Engineer: The target is an archaeal PUA domain-containing protein, with this sequence: MSKDWSIRKRRPVRRKNIAPLLKELEESLQIDLSVDGAFLEMAEYGPWKMVFVDKIAKTVELKNEDDERFVFLTLRGLLDYPGSAKWIEVDHGAIPFLMNGADCMVAGVQAADENIEKGELVWIRDVTHKKPLAIGWSLLDGKEMASSTKGKGIKTLHWIGDELWEMEV

The starting design is an 82-residue minibinder: DSEIFEIMKFYLKRYIEVLKRLNSNKRSEEDYVPSEEDIKSQAKYMKAYFKFNADKNPEYADIAKLSEEELEKLLREIAKEL

Modelled complex:
Amino acid sequence: MSKDWSIRKRRPVRRKNIAPLLKELEESLQIDLSVDGAFLEMAEYGPWKMVFVDKIAKTVELKNEDDERFVFLTLRGLLDYPGSAKWIEVDHGAIPFLMNGADCMVAGVQAADENIEKGELVWIRDVTHKKPLAIGWSLLDGKEMASSTKGKGIKTLHWIGDELWEMEV
Amino acid sequence: DSEIFEIMKFYLKRYIEVLKRLNSNKRSEEDYVPSEEDIKSQAKYMKAYFKFNADKNPEYADIAKLSEEELEKLLREIAKEL
């Protein structure tokens, strides 16, 4: 995946200006998102609108094909704030395919947050260590995700080793 | 075991690369050997993935025709070369 992106519109921001974003993330992912004392910036990188926390891109803001806005954590953000919501657990067999940017087949899904709704952003973690591997658009409800045997489960959007992961700040 | 072998080797190498990243380089490259559980998991997922994507090229279709047991055998052979 060859992209020629650069960081654009990078500027410091006050915590109060992003407080609604932080609250939305905390509620959505069931996390405690503390940025007290951090140096906060906003920036764009290709299609990604982001918040940087101490020079690490921790959040993303995206629109789906229906122009609906979604906010989520980056994988580097999920390493710090994994949370208890919107997760999909995969067997180790799926890992190399995800790390090549492939969509996630349901055959690899071992468990899922049952509260996921089709069309939401979700994060994919390994079943053993719960480490974040990728994020993407869920193609199924959470209950369907865990019980389906054929086809795609998640349209992969961001994965360890992709251009966003490798972005130089 | 020509182009099929190289495709399967690519994905197994990528798996090992991810393990190294997740473990913060606590082991040398020669110490990462896939377990039998990993081999079975990779074979199962490869079959599902390449079956779903069989129309993308003939090597994917060829991989999908192999049984999980045959895929496990090939993955063990690849693991010995890594």
């Amino acid at each position: 995946m060859s992209k020629d992106w650069s960081i654009r519109k990078r500027r410091p921001v006050r915590r109060k200006n992003i407080a609604p974003l932080l609250k939305e993330l905390e509620e959505s992912l069931q996390i405690d998102l503390s940025v007290d004392g951090a140096f906060l910036e906003m920036a764009e990188y290709g299609p990604w609108k982001m918040v940087f926390v101490d020079k690490i891109a921790k959040t993303v803001e995206l629109k789906n094909e229906d122009d609906e806005r979604f906010v989520f954590l980056t994988l580097r953000g999920l390493l710090d704030y994994p949370g208890s919501a919107k997760w999909i657990e995969v067997d180790h067999g799926a890992i190399p395919f995800l790390m090549n940017g492939a969509d996630c087949m349901v055959a690899g899904v071992q468990a899922a947050d049952e509260n996921i709704e089709k069309g939401e952003l979700v994060w994919i973690r390994d079943v053993t260590h719960k480490k974040p591997l990728a994020i993407g658009w869920s193609l199924l409800d959470g209950k369907e995700m865990a019980s389906s045997t054929k086809g795609k489960g998640i349209k992969t959007l961001h994965w360890i080793g992709d251009e966003l992961w490798e972005m130089e700040v | 075991d020509s182009e099929i072998f190289e495709i399967m080797k690519f994905y197994l190498k990528r798996y090992i690369e991810v393990l190294k990243r997740l473990n913060s380089n606590k082991r040398s490259e020669e110490d990462y050997v896939p377990s039998e559980e990993d081999i079975k998991s990779q074979a199962k997922y490869m079959k599902a993935y390449f079956k779903f994507n069989a129309d993308k090229n003939p090597e994917y279709a060829d991989i999908a025709k192999l049984s999980e047991e045959e895929l496990e055998k090939l993955l063990r052979e690849i693991a010995k070369e890594l």

Where do they meet?

Analyst: Mainly at the target's helical stretch from His92 to Asn100. The binder's first helix lies against the target's His92, Ile95, Pro96, Met99 and Asn100, while its second covers Gly93, Phe97 and the loop around Met105. All structures and outcomes here are computed predictions, untested by experiment.

Engineer: Does changing the binder's Tyr49 to Phe weaken binding?

Analyst: No, predicted binding looks unaffected. Without its hydroxyl, this second-helix ring still rests against the target's Phe97 and Ala102 but leaves Met105. The hydroxyl seems dispensable, and the starting design stays.

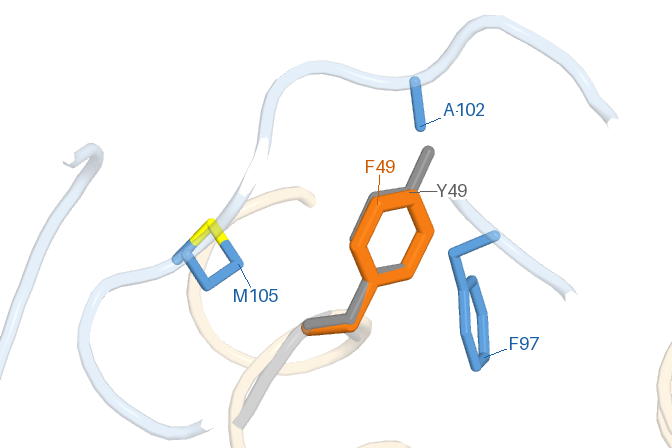
Tyr49 to Phe, with the old side chain gray, the new one orange, and target Phe97, Ala102 and Met105 blue. Each close-up shows one of several predicted models, with close polar atoms joined by dashes; the description keeps to bonds found in a majority of the models.

Engineer: Does Tyr49 to His compromise binding relative to the starting design?

Analyst: No, it's a predicted improvement, and it is carried forward. Histidine keeps the target's Phe97 and gives up Ala102 and Met105. A smaller, more polar ring may suit this spot, though the contacts alone don't explain the gain.

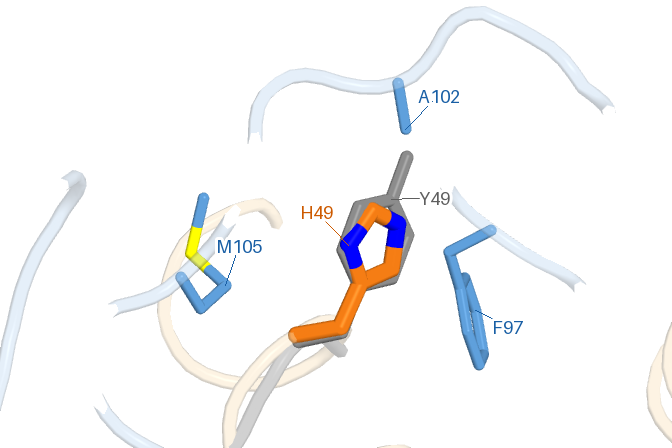
Tyr49 to His beside target Phe97, Ala102 and Met105.

Engineer: Which direction does affinity move with Tyr15 to Met?

Analyst: Upward, in the prediction. This first-helix tyrosine hydrogen-bonds to the target's His92 and touches His92, Ile95 and Pro96; methionine keeps only the packing against His92 and Pro96. The binder's Leu19 now reaches target His92 and its Leu22 reaches Asp126, while its Val18 and Gln42 lose some contacts. A flexible side chain may let the helix settle differently. Met15 joins His49 in the best design so far.

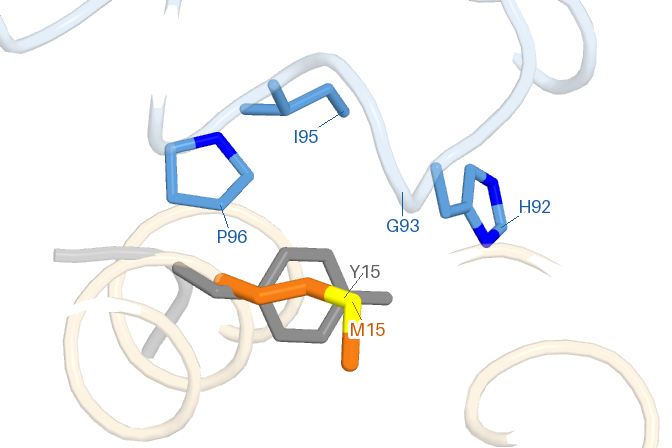
Tyr15 to Met among target His92, Gly93, Ile95 and Pro96.

Engineer: Say whether Lys40 to Arg raises binding.

Analyst: It doesn't; predicted binding is flat. Neither side chain makes lasting contact with the target from this second-helix position, and the charge is unchanged. Lys40 stays.

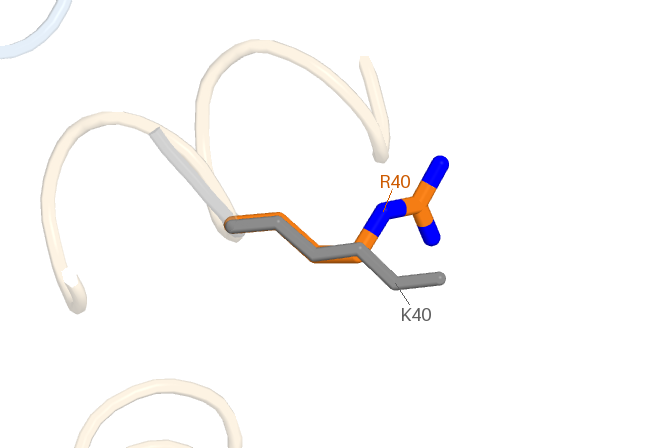
Lys40 to Arg, with no target residue near enough to draw.

Engineer: Does Tyr45 to Val weaken binding?

Analyst: Yes, it is predicted to. From the second helix, tyrosine spans the target's Gly93, Ala94, Phe97, Met105, Ala107 and Gly108, and hydrogen-bonds to the Met105 backbone. Valine reaches only Gly93, Ala94 and Phe97. The binder's Lys44 gains a salt bridge to target Asp91 as its Ser41 loses a hydrogen bond there. Tyrosine's reach and hydroxyl are probably missed, and it stays.

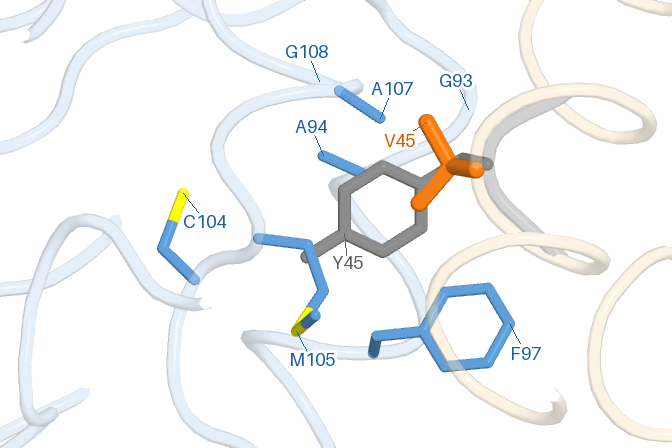
Tyr45 to Val with target Gly93, Ala94, Phe97, Met105, Ala107 and Gly108.

Engineer: Do Phe10 to Tyr, Leu19 to Phe and Phe52 to Leu together compromise binding relative to the best design so far?

Analyst: Yes, they compromise predicted binding, and none is kept. In the first helix, Tyr10 trades packing against the target's Asn100 for a hydrogen bond, and Phe19 still meets His92. In the second, Leu52 retains target Met105 and Lys152. Asn100 also gains a hydrogen bond from the binder's Arg14 and loses that from its Tyr11. No single substitution can be blamed.

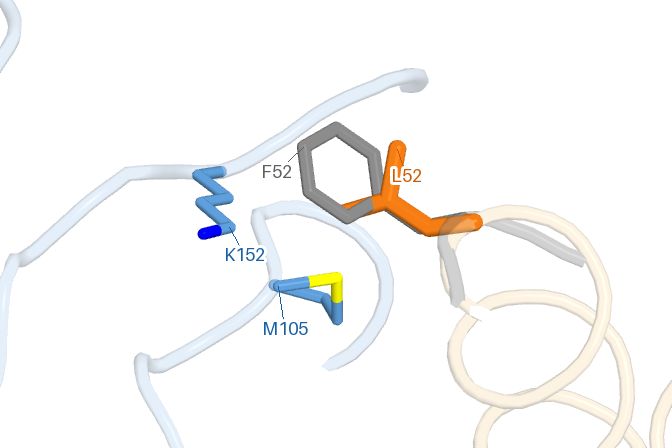
Phe52 to Leu beside target Met105 and Lys152.

Engineer: Which way does affinity go with Ser2 to Lys?

Analyst: Nowhere; the computed affinity stays put. At the start of the first helix, neither residue holds on to the target, so the added charge presumably has no partner there. Ser2 remains.

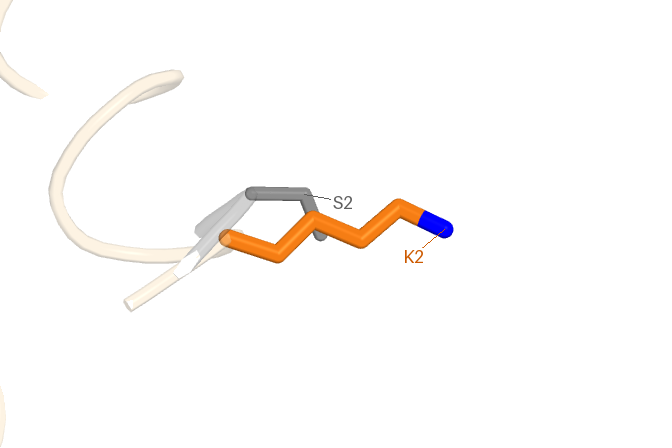
Ser2 to Lys, with no target residue in drawing range.

Engineer: Say whether Leu19 to Trp raises binding.

Analyst: It doesn't; it lowers predicted binding. Tryptophan keeps leucine's contact with the target's His92 and adds Thr128. The contacts don't explain the loss, though the bulky ring may be awkward to accommodate. Leu19 stays.

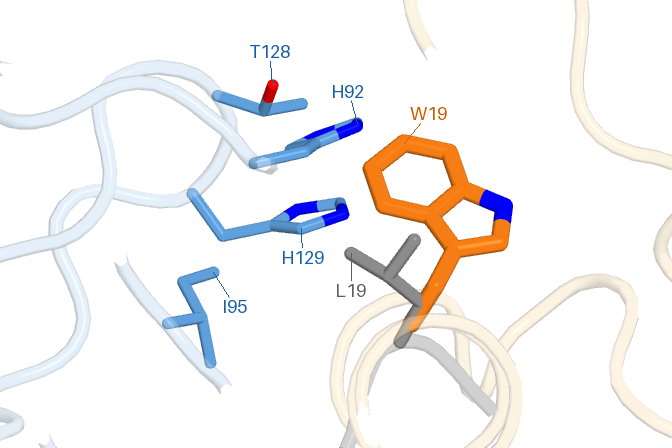
Leu19 to Trp near target His92, Ile95, Thr128 and His129.

Engineer: Does Tyr11 to Pro weaken binding?

Analyst: Yes, in the prediction it does. Proline still touches the target's Pro96 and Phe97 but lacks tyrosine's hydrogen bond to Asn100. It also offers less surface and has no backbone amide hydrogen, so it probably disturbs the first helix. Tyr11 is retained.

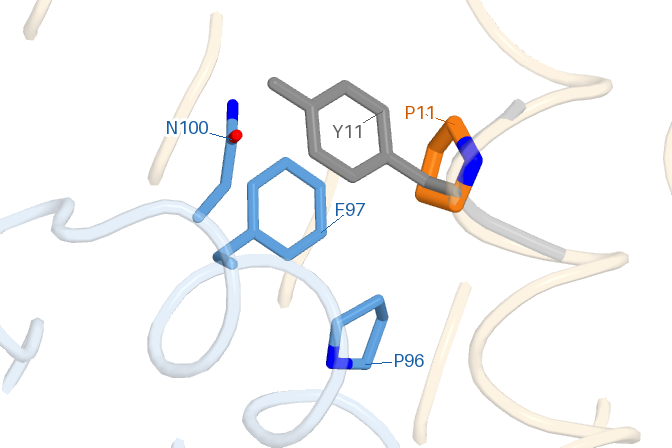
Tyr11 to Pro beside target Pro96, Phe97 and Asn100.

Engineer: Does Tyr11 to Phe compromise binding against the best design so far?

Analyst: No, it is predicted to match it. Phenylalanine lies against the target's Pro96, Phe97 and Asn100 without the hydrogen bond. That suggests the ring matters more than the hydroxyl, and that proline's trouble lies beyond the missing bond. With no gain, Tyr11 stays.

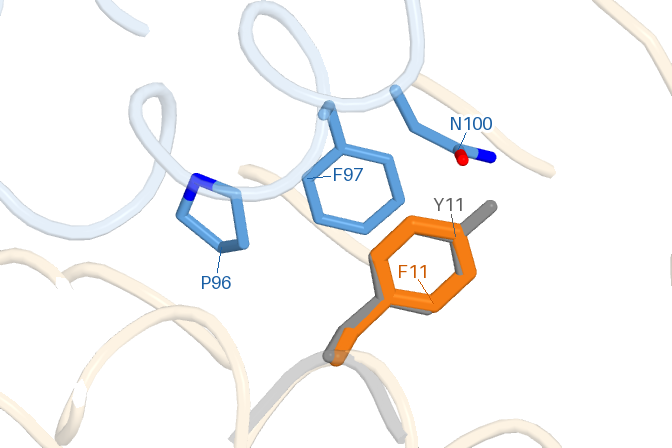
Tyr11 to Phe with target Pro96, Phe97 and Asn100.

Engineer: Which direction does affinity move with Tyr11 to Met, Asp38 to Ser and Gln42 to Thr?

Analyst: Sharply downward, as modelled. Met11 keeps the target's Pro96 and Phe97 but loses the bond to Asn100. In the second helix, Ser38 still hydrogen-bonds to target His92 but no longer packs against it, and Thr42 only grazes Gly93. The binder's Ser41 also loses its bond to target Asp91. Several small losses may add up, and the set is dropped.

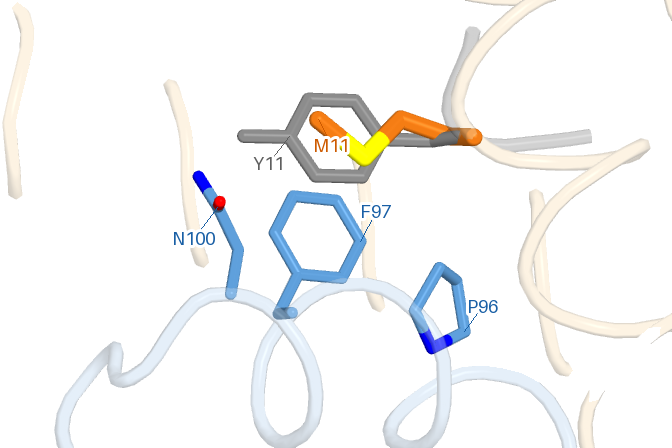
Tyr11 to Met near target Pro96, Phe97 and Asn100.

Engineer: Say whether Phe10 to Leu, Met15 to Glu and Leu19 to Glu raise binding.

Analyst: They don't; they lower predicted binding greatly and are discarded. Leu10 hardly reaches the target's Asn100, Glu15 shifts from target His92 to Ile95 while keeping Pro96, and Glu19 loses hold of the target altogether. Burying a carboxylate against nonpolar side chains is costly, which is a plausible cause, though this trial doesn't isolate it.

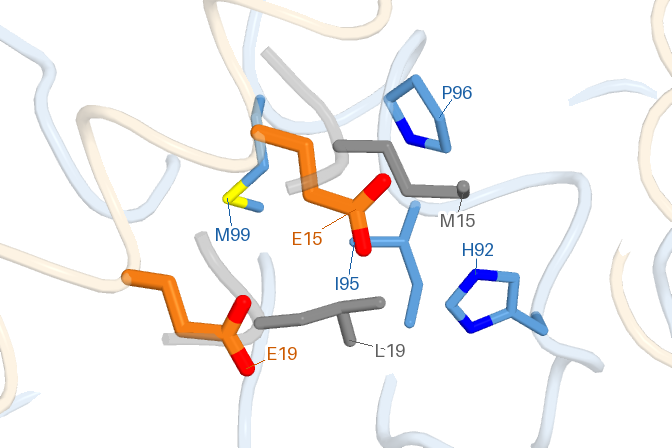
Met15 to Glu and Leu19 to Glu, with the old binder laid onto the new pose, near target His92, Ile95, Pro96 and Met99.

Engineer: Do Phe10 to Val, Leu22 to Ile and His49 to Tyr weaken binding?

Analyst: Yes, they are expected to. Val10 loses the target's Asn100. Ile22, in the first helix, touches target Asp126 and His129 but loses Lys131 and a backbone hydrogen bond to His129. Tyr49 regains target Ala102 and Met105, yet it undoes an earlier improvement, which may account for part of the drop. None is kept.

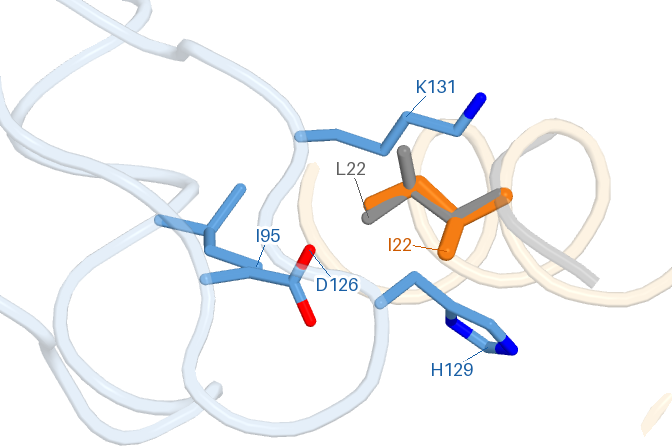
Leu22 to Ile among target Ile95, Asp126, His129 and Lys131.

Engineer: Does Leu22 to Ser compromise binding relative to the best design so far?

Analyst: No, the two match in predicted binding. Serine gives up the target's Asp126 and merely brushes His129 and Lys131, while the binder's Val18 picks up target Met99. Leucine's packing here seems to contribute little, though it stays.

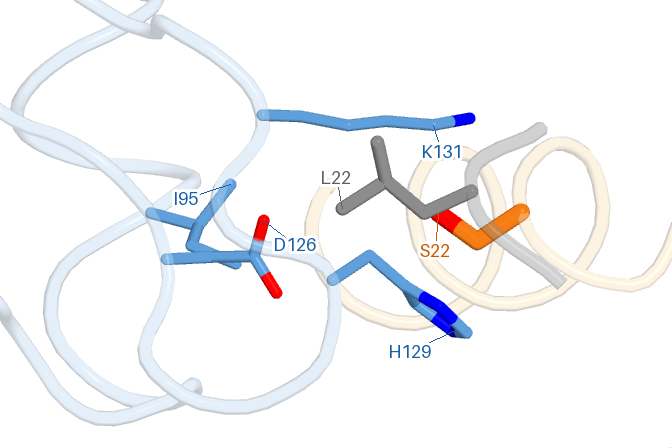
Leu22 to Ser near target Ile95, Asp126, His129 and Lys131.

Engineer: Where does affinity move with Ala48 to Leu?

Analyst: Far downward, by prediction. Both residues only skim the target's Met105 and Ala107, so the contacts don't explain it. Leucine might crowd the second helix where it meets the target. Ala48 remains.

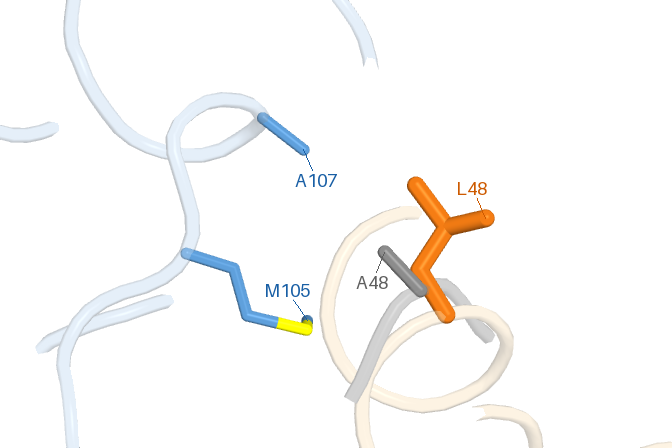
Ala48 to Leu beside target Met105 and Ala107.

Engineer: Say whether Leu22 to Met raises binding.

Analyst: It doesn't; modelled binding is flat, so Leu22 stays. Methionine keeps the target's Asp126 and Lys131 and adds packing against Ile95 and His129, without the backbone hydrogen bond. As with serine, this points to a tolerant position.

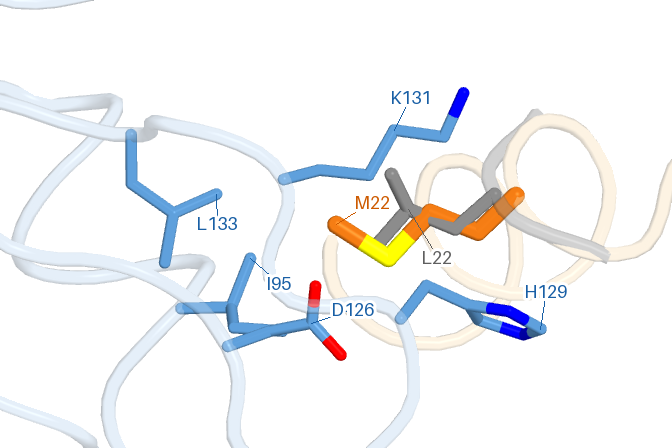
Leu22 to Met among target Ile95, Asp126, His129, Lys131 and Leu133.

Engineer: Do Tyr11 to Ala, Leu19 to Phe and Phe52 to Tyr weaken binding?

Analyst: Yes, predicted binding falls steeply. Ala11 scarcely reaches the target's Pro96 and Phe97 and cannot bond to Asn100. Phe19 adds target Ile95 and Tyr52 adds Gly151, but the binder's Leu22, Ser41 and Tyr45 shed contacts. Losing the ring at position 11 is a likely contributor, though the other substitutions may share the blame. All are dropped.

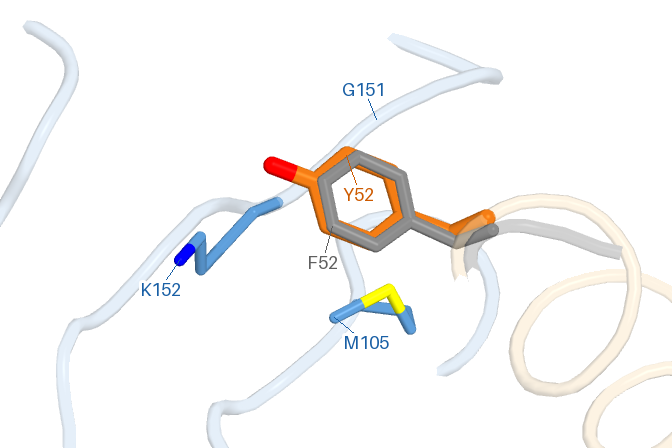
Phe52 to Tyr beside target Met105, Gly151 and Lys152.

Engineer: Do Arg14 to Lys, Val18 to Trp and Leu22 to Gln compromise binding relative to the best design so far?

Analyst: No, they're a predicted improvement, and all are kept. In the first helix, valine touches only the target's Ile95, whereas Trp18 spreads across Ile95, Met99, Asp126, Lys131 and Leu133. Lys14 keeps target Pro96 and Met99 but loses arginine's hydrogen bond to the Met99 backbone, and Gln22 touches only target His129. Tryptophan covering a partly hydrophobic patch is an appealing explanation, but the credit belongs to the set.

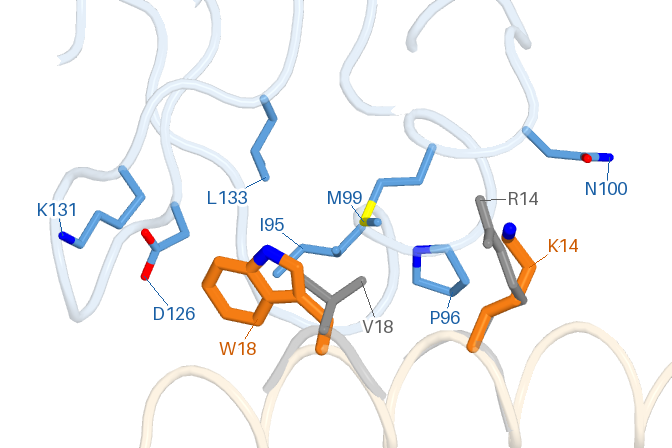
Val18 to Trp and Arg14 to Lys with target Ile95, Pro96, Met99, Asp126, Lys131 and Leu133.

Engineer: Which design is best overall?

Analyst: That one, which is predicted to bind far better than the start, with a confidently modelled interface. It carries Lys14, Met15, Trp18, Gln22 and His49: DSEIFEIMKFYLKKMIEWLKRQNSNKRSEEDYVPSEEDIKSQAKYMKAHFKFNADKNPEYADIAKLSEEELEKLLREIAKEL

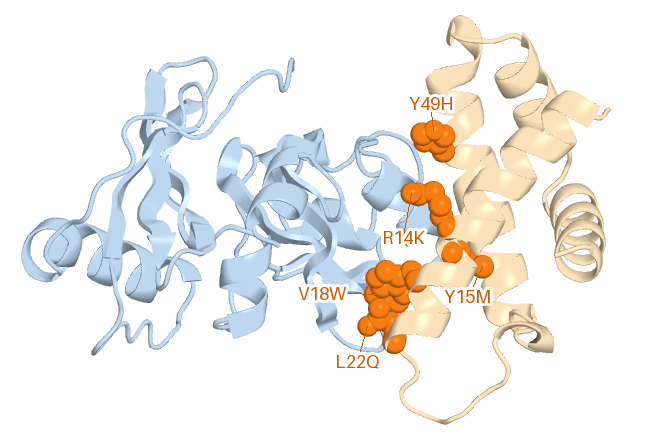
The whole final complex, with the target pale blue, the binder pale orange, and side chains that differ from the start as orange spheres.

Engineer: What does this target want from a binder?

Analyst: The predictions favor aromatic and nonpolar side chains around the target's helix from His92 to Asn100. On the binder's first helix, that means Tyr or Phe at 11 over target Pro96 and Phe97, with Met15 and Leu19 against target His92. They also favor Trp18 reaching toward target Leu133, at least alongside Lys14 and Gln22. Position 22 accepts polar or nonpolar residues.

On the binder's second helix, they favor Tyr45 reaching the target's Met105 backbone, a small residue at 48, and His49 against target Phe97. The binder's Asp38 and Ser41 supply hydrogen bonds and its Met46, Phe50 and Phe52 add packing, though no trial isolates them.

They disfavor proline at 11, tryptophan at 19, valine at 45 and especially leucine at 48, along with combinations that remove the ring at 11 or put negative charges at 15 and 19. Extra contact alone is a poor guide to predicted binding: the side chain's size and chemistry have to suit the spot.